# Redesigning a two-helix face against ribosomal protein uL24, one mutant at a time

Target, large ribosomal subunit protein uL24 from *Caldicellulosiruptor saccharolyticus* (possibly one domain of it): MPNKVHVKKGDTVVVISGKYKGKQGKVLTVLPKDKKVVVEGVNIVKKHVRPNPKMPQGGIITQEAPIWACKVMLVCPKCNKPTRIGHRFIQEGEEEKKVRTCKKCGEIID

Starting binder, a 63-residue minibinder: GEEYYENLSAEEWYALLERAAEQGDIMLAADILQRFQEVWEDGDIEMLFRMADMFDELEAAQQ

Backbone model:
């Protein structure tokens, strides 16, 4: 699968390197084409907004900017530890469904 | 499952990342680091952090 990122919107992740190392947050957005993610509370940047009808004086706002997905590791919601992501197939009616598993505790994450 | 057995050591994964970093290929480096996250063994956690730090240095150099 091209453009696959190992984490999904809603996952809790931890940053494993750089100036945000050790910070945890929820994945707000996945940008698969860029291989990046937006993580709540991580990589907050300032954006200068010029005067406009909605903000006549302009100003500075803050927002989370994307970081490289390879810099985050999934935190398992079941055992609350940073973990490797495994996969397992389960039967859902007539179809098999591929689900993610935690390599530390073995539980299904999805 | 594929029966192909990727038998790369953590040190070999590190060398792949190092080569991508030397080439300035941040997209390739990102792929290598993400792939290693799928295969690392419990004893390789320090190598994972070393590789992530190397990626950060590559990212900083691209700015």
């Amino acid at each position: 699968m091209p453009n696959k990122v190992h984490v999904k919107k809603g996952d809790t992740v931890v940053v494993i390197s750089g100036k945000y190392k050790g910070k945890q947050g929820k994945v707000l957005t996945v940008l698969p084409k860029d291989k990046k993610v937006v993580v709540e509370g991580v990589n907050i940047v300032k954006k200068h907004v010029r005067p406009n009808p909605k903000m006549p004086q302009g100003g500075i706002i803050t927002q989370e900017a994307p970081i490289w997905a390879c810099k985050v590791m999934l935190v398992c919601p079941k055992c609350n530890k940073p973990t490797r992501i495994g996969h397992r197939f389960i039967q859902e009616g007539e179809e098999e469904k591929k689900v993610r598993t935690c390599k530390k505790c073995g539980e299904i994450i999805d | 499952g594929e029966e192909y057995y990727e038998n790369l050591s953590a040190e070999e994964w590190y060398a792949l990342l190092e080569r991508a970093a030397e080439q300035g290929d941040i997209m390739l480096a990102a792929d290598i680091l993400q792939r290693f996250q799928e295969v690392w063994e419990d004893g390789d956690i320090e190598m994972l952090f070393r590789m992530a730090d190397m990626f950060d240095e590559l990212e900083a150099a691209q700015q």

The target site is a mixed surface. Target W68, A69 and C70 offer greasy contact, K35, K71 and R84 bring positive charge, and M73 sits on a neighboring strand. The loops around K4 to H6 and I16 to G18 form the edges.

The binder covers this with helix 3, helix 4 and the loop between them. At the start, binder I26, M27, A30 and F55 lie against target W68. Binder D31 pairs with K35, E41 with R84, and D56 and E59 with K71. Binder Q34 and Q37 hydrogen-bond to target backbone.

Everything here about structure or binding is a structure model's reasonable guess, not a lab measurement.

Each mutant is built on the best design so far and compared with it.

## 1. Q34->F, Q37->H, A52->I, F55->H

In the event of these four swaps together, predicted affinity for the target drops sharply, so the starting design stays the reference. In that design, Q34 bonds to the backbone of target K4, Q37 to that of C70 and V72, A52 touches I16, and F55 covers W68, C70 and K71. The model can't place the mutant reliably, so its new contacts are unknown. More polar H55 may suit the greasy patch less well than F55, but the four effects can't be separated.

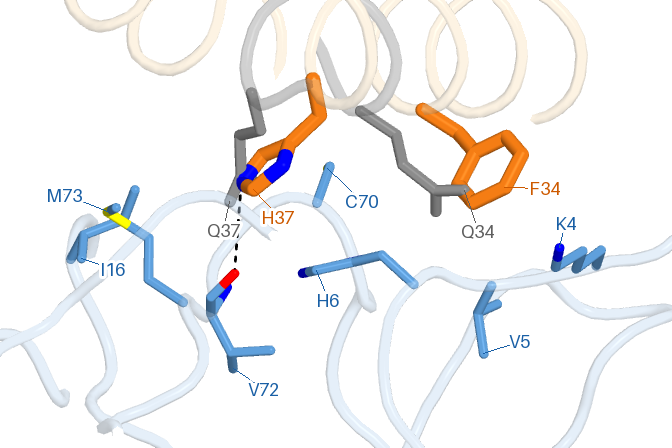
Binder swaps Q37->H and Q34->F near target K4, V5, H6, I16, C70, V72 and M73, with the old side chains gray, the new ones orange and the target's residues blue. These views use one predicted model apiece and draw its polar contacts as dashes; a bond that most other predictions lack is treated as absent in the text.

## 2. Q37->E, F55->W

Variant: Q37->E with F55->W. Predicted verdict: strongly destabilizing for binding, so it is not carried forward. The neutral Q37 side chain bonds to target backbone at C70 and V72, while F55 lies against W68, C70 and K71. Again the model gives no trustworthy placement. E37 brings a negative charge and W55 more bulk, and either could disturb the fit.

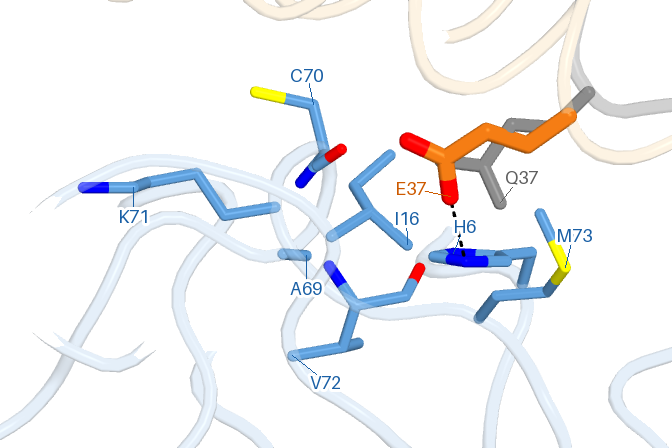
Binder swap Q37->E near target H6, I16, A69, C70, K71, V72 and M73.

## 3. W40->M

The predicted binding call for W40->M against the target is a gain, and this mutant becomes the best design so far. W40 sits in the loop between the helices, touching target M73 and R84. M40 gives up M73 but still rests against R84, and its backbone keeps a hydrogen bond there. Nearby, binder Q37 now reaches M73 and D42 forms a salt bridge with R84. The slimmer side chain may make room for those neighbors.

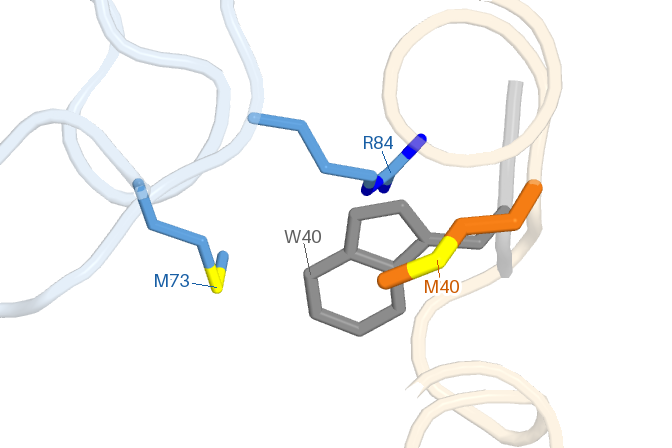
Binder swap W40->M near target M73 and R84.

## 4. L33->M, Q37->A, I45->N, D56->E

Predicted outcome of this four-swap mutant: it strongly destabilizes the complex with the target, and the W40->M design remains the reference. M33 still meets target C70, and E56 keeps its bond to S17 and salt bridge with K71. N45 has only a marginal contact, with K104. The clearest change is at 37, where Q37 had bonded to H6 and to the backbone of C70 and V72. A37 is probably too short to reach the target, though the other swaps may contribute.

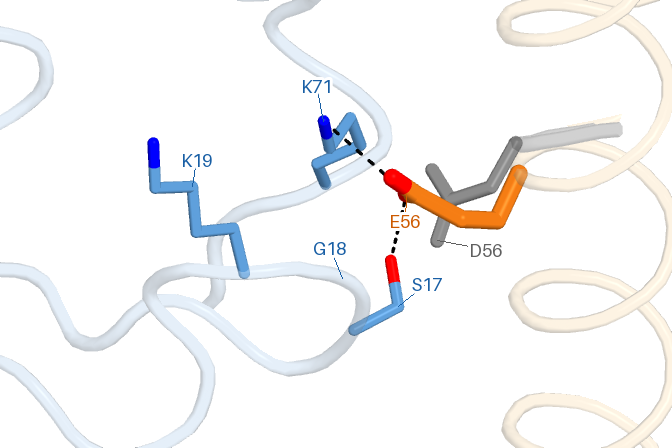
Binder swap D56->E near target S17, G18, K19 and K71.

## 5. A30->L

In the event of A30->L, affinity for the target is predicted to fall sharply, so the swap is dropped. A30 faces target W68 from helix 3. L30 touches more of the target, adding K35 and C70, yet binder D31 loses its packing against K35, Q34 loses its packing against H6, and Q37 loses its bond to the V72 backbone. The larger side chain may crowd this helix, so more contact at one position doesn't mean a better predicted interface.

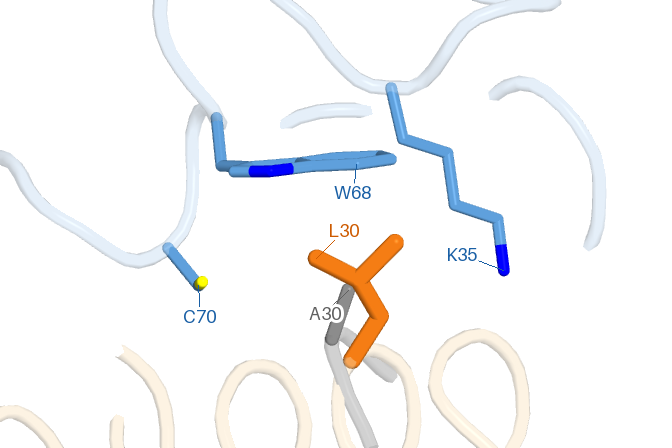
Binder swap A30->L near target K35, W68 and C70.

## 6. A30->S, D56->S

Variant: A30->S with D56->S. Predicted verdict: stabilizing for binding, and the pair is carried forward. S30 stays small, still meeting target W68 and now C70. S56 keeps hydrogen bonds to S17 and the G18 backbone but gives up D56's salt bridge with K71. The contacts alone don't explain the gain, and the two swaps weren't separated. Small side chains may simply fit well here.

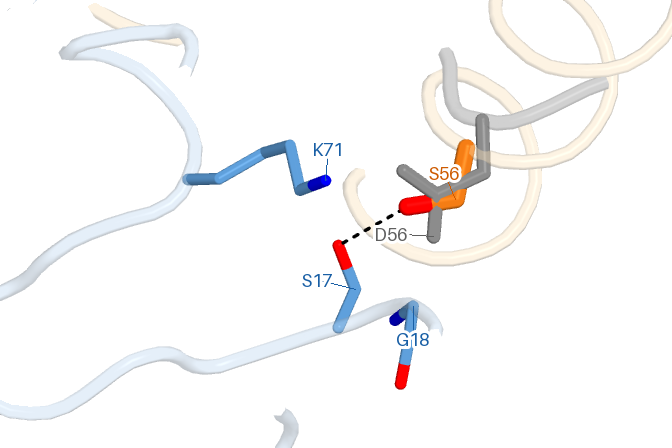
Binder swap D56->S near target S17, G18 and K71.

## 7. E38->A

The predicted binding call for E38->A is no change, and the best design so far stays as it is. E38 lies at the edge of helix 3 with only a slight contact to target H6, and A38 has no lasting one. Binder D31 also loses some packing against K35. With so little contact at 38 to begin with, a neutral result is unsurprising.

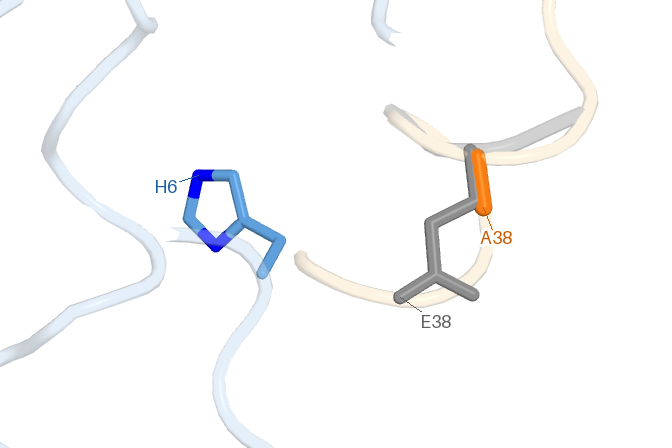
Binder swap E38->A near target H6.

## 8. D31->I, E41->G, A52->Q, E59->A

Predicted outcome of these four swaps: they strongly destabilize the complex with the target, and none is kept. Before the change, binder D31 pairs with K35, E59 pairs with K71 and lies against W68, and A52 touches I16 while its backbone bonds to S17. E41 contributes little. The mutant has no reliable modelled placement. Losing the negative charge of E59 opposite K71 may hurt, but the blame can't be assigned.

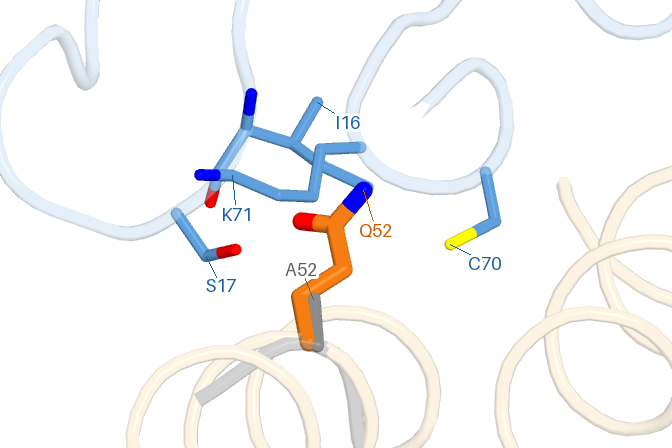
Binder swap A52->Q, laid onto the earlier design's pose, near target I16, S17, C70 and K71.

## 9. L33->I, Q34->A, E41->Y, I45->L

In the event of this four-swap mutant, affinity is predicted to decrease greatly, so the reference is unchanged. I33 still meets target C70, L45 still meets M73, and Y41 has the same faint contact with R84 as E41. Position 34 changes most: Q34 bonds to H6 and the K4 backbone, while A34 has only a trace of contact with C70. The lost reach at 34 is a plausible cause, not an isolated one.

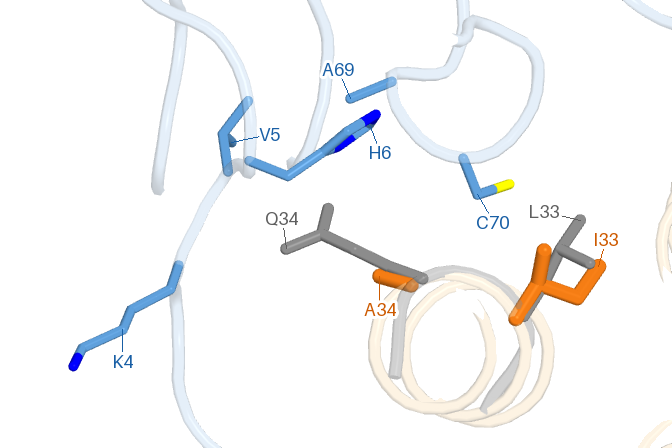
Binder swaps Q34->A and L33->I near target K4, V5, H6, A69 and C70.

## 10. D31->T, E41->K, D42->P, F55->L

Variant: D31->T, E41->K, D42->P and F55->L. Predicted verdict: strongly destabilizing for binding, with nothing carried forward. D31 and D42 had formed salt bridges with target K35 and R84, and F55 had covered W68, C70 and K71. The model offers no dependable pose. K41 places a positive charge near positive R84, which may repel, but any of the four could matter.

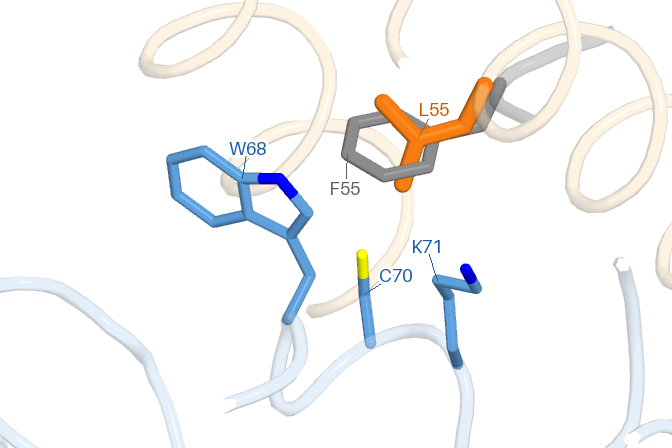
Binder swap F55->L near target W68, C70 and K71.

## 11. I26->K, I45->F

The predicted binding call for I26->K with I45->F is a loss, a plain one rather than a collapse, and the best design so far stands. The listed contacts survive: K26 still lies against target W68, and F45 against M73. They therefore don't explain the result. One possibility is that a charged lysine suits the greasy W68 contact less well than isoleucine.

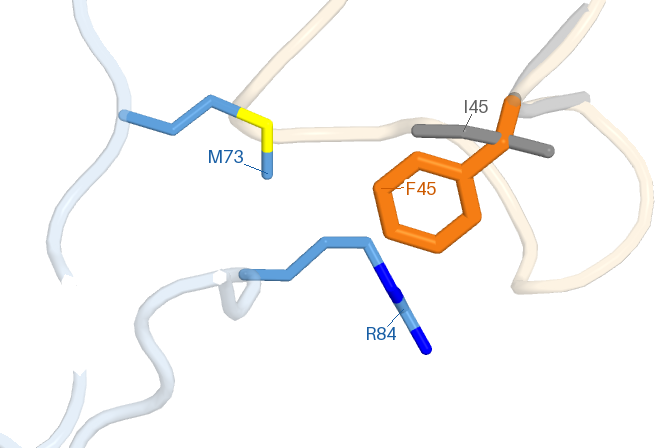
Binder swap I45->F near target M73 and R84.

## 12. E59->D

Predicted outcome of E59->D: it leaves the complex with the target about unchanged, and E59 stays. The shorter D59 keeps the negative charge, the salt bridge with K71 and the packing against W68, and adds a hydrogen bond to W68. Binder S30 loses its touch on C70. Preserving the charge probably accounts for the even result.

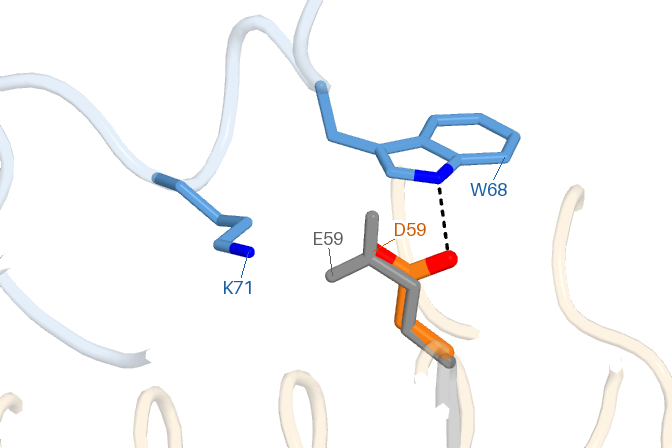
Binder swap E59->D near target W68 and K71.

## 13. D42->E

In the event of D42->E, affinity for the target will probably stay put, so D42 is retained. D42 forms a salt bridge with target R84 from the loop. E42 has the same charge but only grazes R84 and K104. The model seems to place little value on that salt bridge.

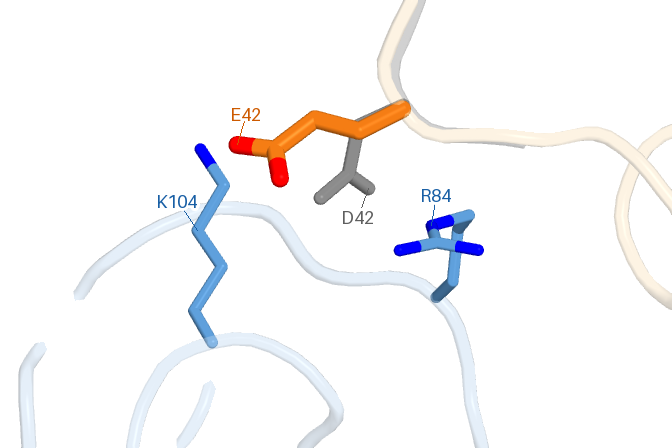
Binder swap D42->E near target R84 and K104.

## 14. Q37->H, S56->A

Variant: Q37->H with S56->A. Predicted verdict: strongly destabilizing for binding, so neither is adopted. H37 keeps a bond to the C70 backbone but loses those to H6 and the V72 backbone. A56 still touches S17 but, lacking a hydroxyl, loses the bonds to S17 and the G18 backbone. Fewer polar partners may explain the drop, though the two swaps can't be told apart.

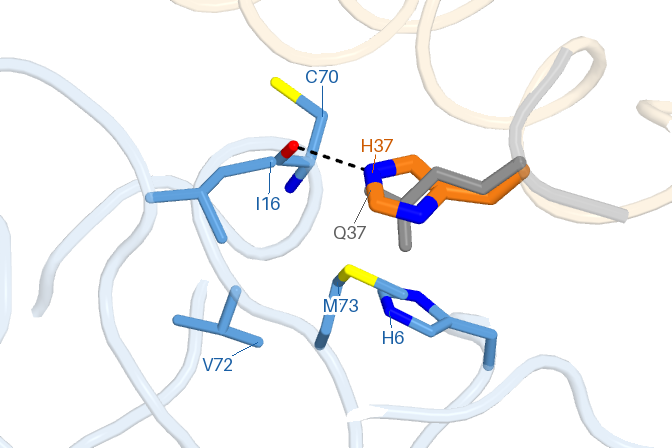
Binder swap Q37->H near target H6, I16, C70, V72 and M73.

## 15. D31->Q, Q34->I

The predicted binding call for D31->Q with Q34->I is no change, and the reference remains. Q31 loses the salt bridge with K35 but touches both K35 and M1. I34 trades its bonds to H6 and the K4 backbone for greasy contact with V5, K35 and C70. The new packing may offset the lost polar contacts.

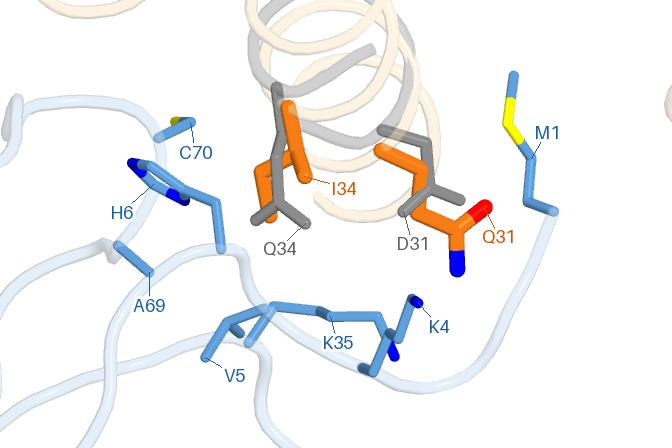
Binder swaps Q34->I and D31->Q near target M1, K4, V5, H6, K35, A69 and C70.

## 16. D31->E, L33->I, Q34->L, Q37->M

Predicted outcome of this four-swap mutant: it stabilizes the complex with the target, and it becomes the best design so far. L34 now lies against H6, K35, A69 and C70, and M37 against H6 and C70, replacing the hydrogen bonds both glutamines made. I33 still meets C70. E31 still touches K35, without the listed salt bridge, and M27 gains D34. Greasy contact around C70 may outweigh the lost polar bonds, but the swaps share the credit.

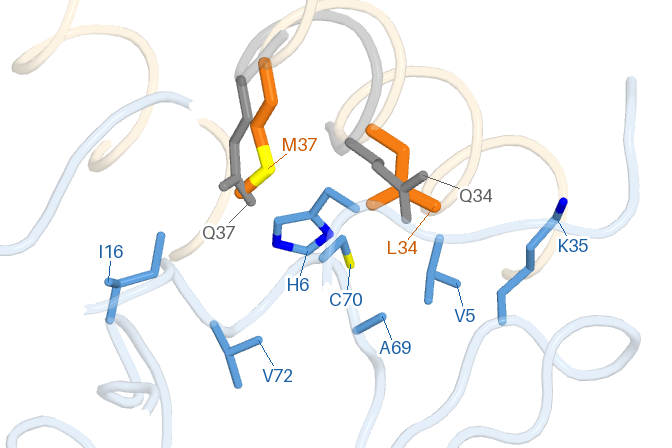
Binder swaps Q34->L and Q37->M near target V5, H6, I16, K35, A69, C70 and V72.

## 17. M40->Q, A52->H, F55->Y, S56->K

In the event of these four swaps, predicted affinity falls steeply, and the previous design is kept. M40 had rested against R84, A52 against I16, F55 against W68, C70 and K71, and S56 had bonded to S17 and the G18 backbone. The mutant has no reliable pose. K56 adds positive charge near K71, a possible source of repulsion, but the cause isn't isolated.

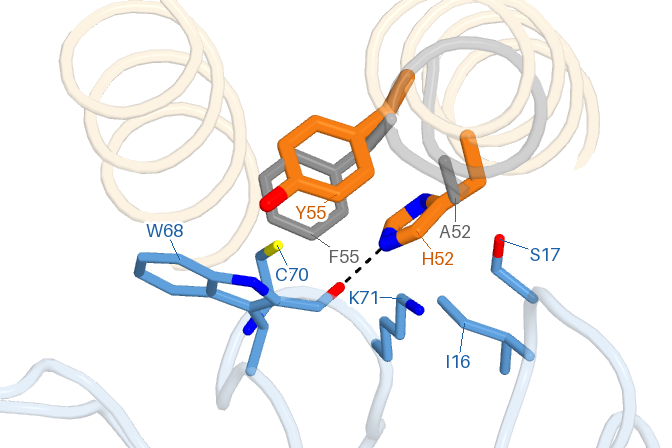
Binder swaps A52->H and F55->Y near target I16, S17, W68, C70 and K71.

## The final design and what this target wants

The overall best is the mutant from section 16, predicted to bind far better than the start, with a confidently modelled interface. It carries A30->S, D31->E, L33->I, Q34->L, Q37->M, W40->M and D56->S.

Final binder: GEEYYENLSAEEWYALLERAAEQGDIMLASEIILRFMEVMEDGDIEMLFRMADMFSELEAAQQ

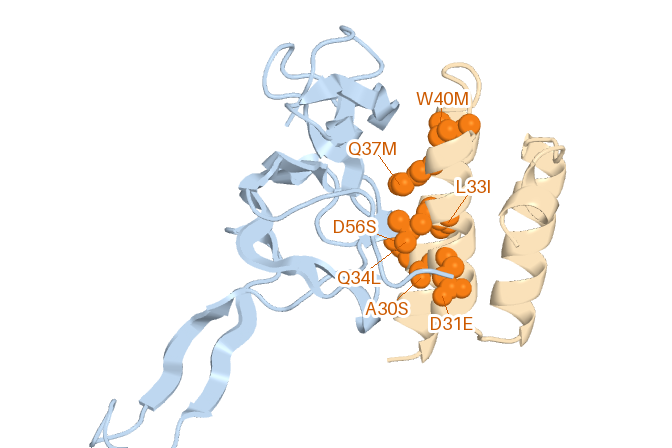
The whole final complex, with the target pale blue, the binder pale orange and the side chains that differ from the start shown as orange spheres.

For the center of the site, around target W68 and C70, the predictions favor greasy side chains at binder 26, 27, 33, 34 and 37, with F55 left alone: every mutant that changed it fell sharply, though always alongside other swaps. At 34 and 37, leucine and methionine arrived in a winning group, while alanine appeared only in losing ones. Position 30 wants something small, and A30->L is the clearest warning, because it was tested alone.

At the I16 to G18 edge, the predictions favor small A52 and S56. Larger residues at 52, and alanine or lysine at 56, appeared only in losing groups. Near K71, keep an acid at 59, where glutamate and aspartate score alike. In the loop, M40 beats W40 on its own, while the exact acid at 42 matters little.

The main things to avoid are bulk at 30 and several simultaneous changes to the core contacts. Don't judge a swap by contact count alone, either: A30->L gained contacts at its own position and still fared far worse in the model.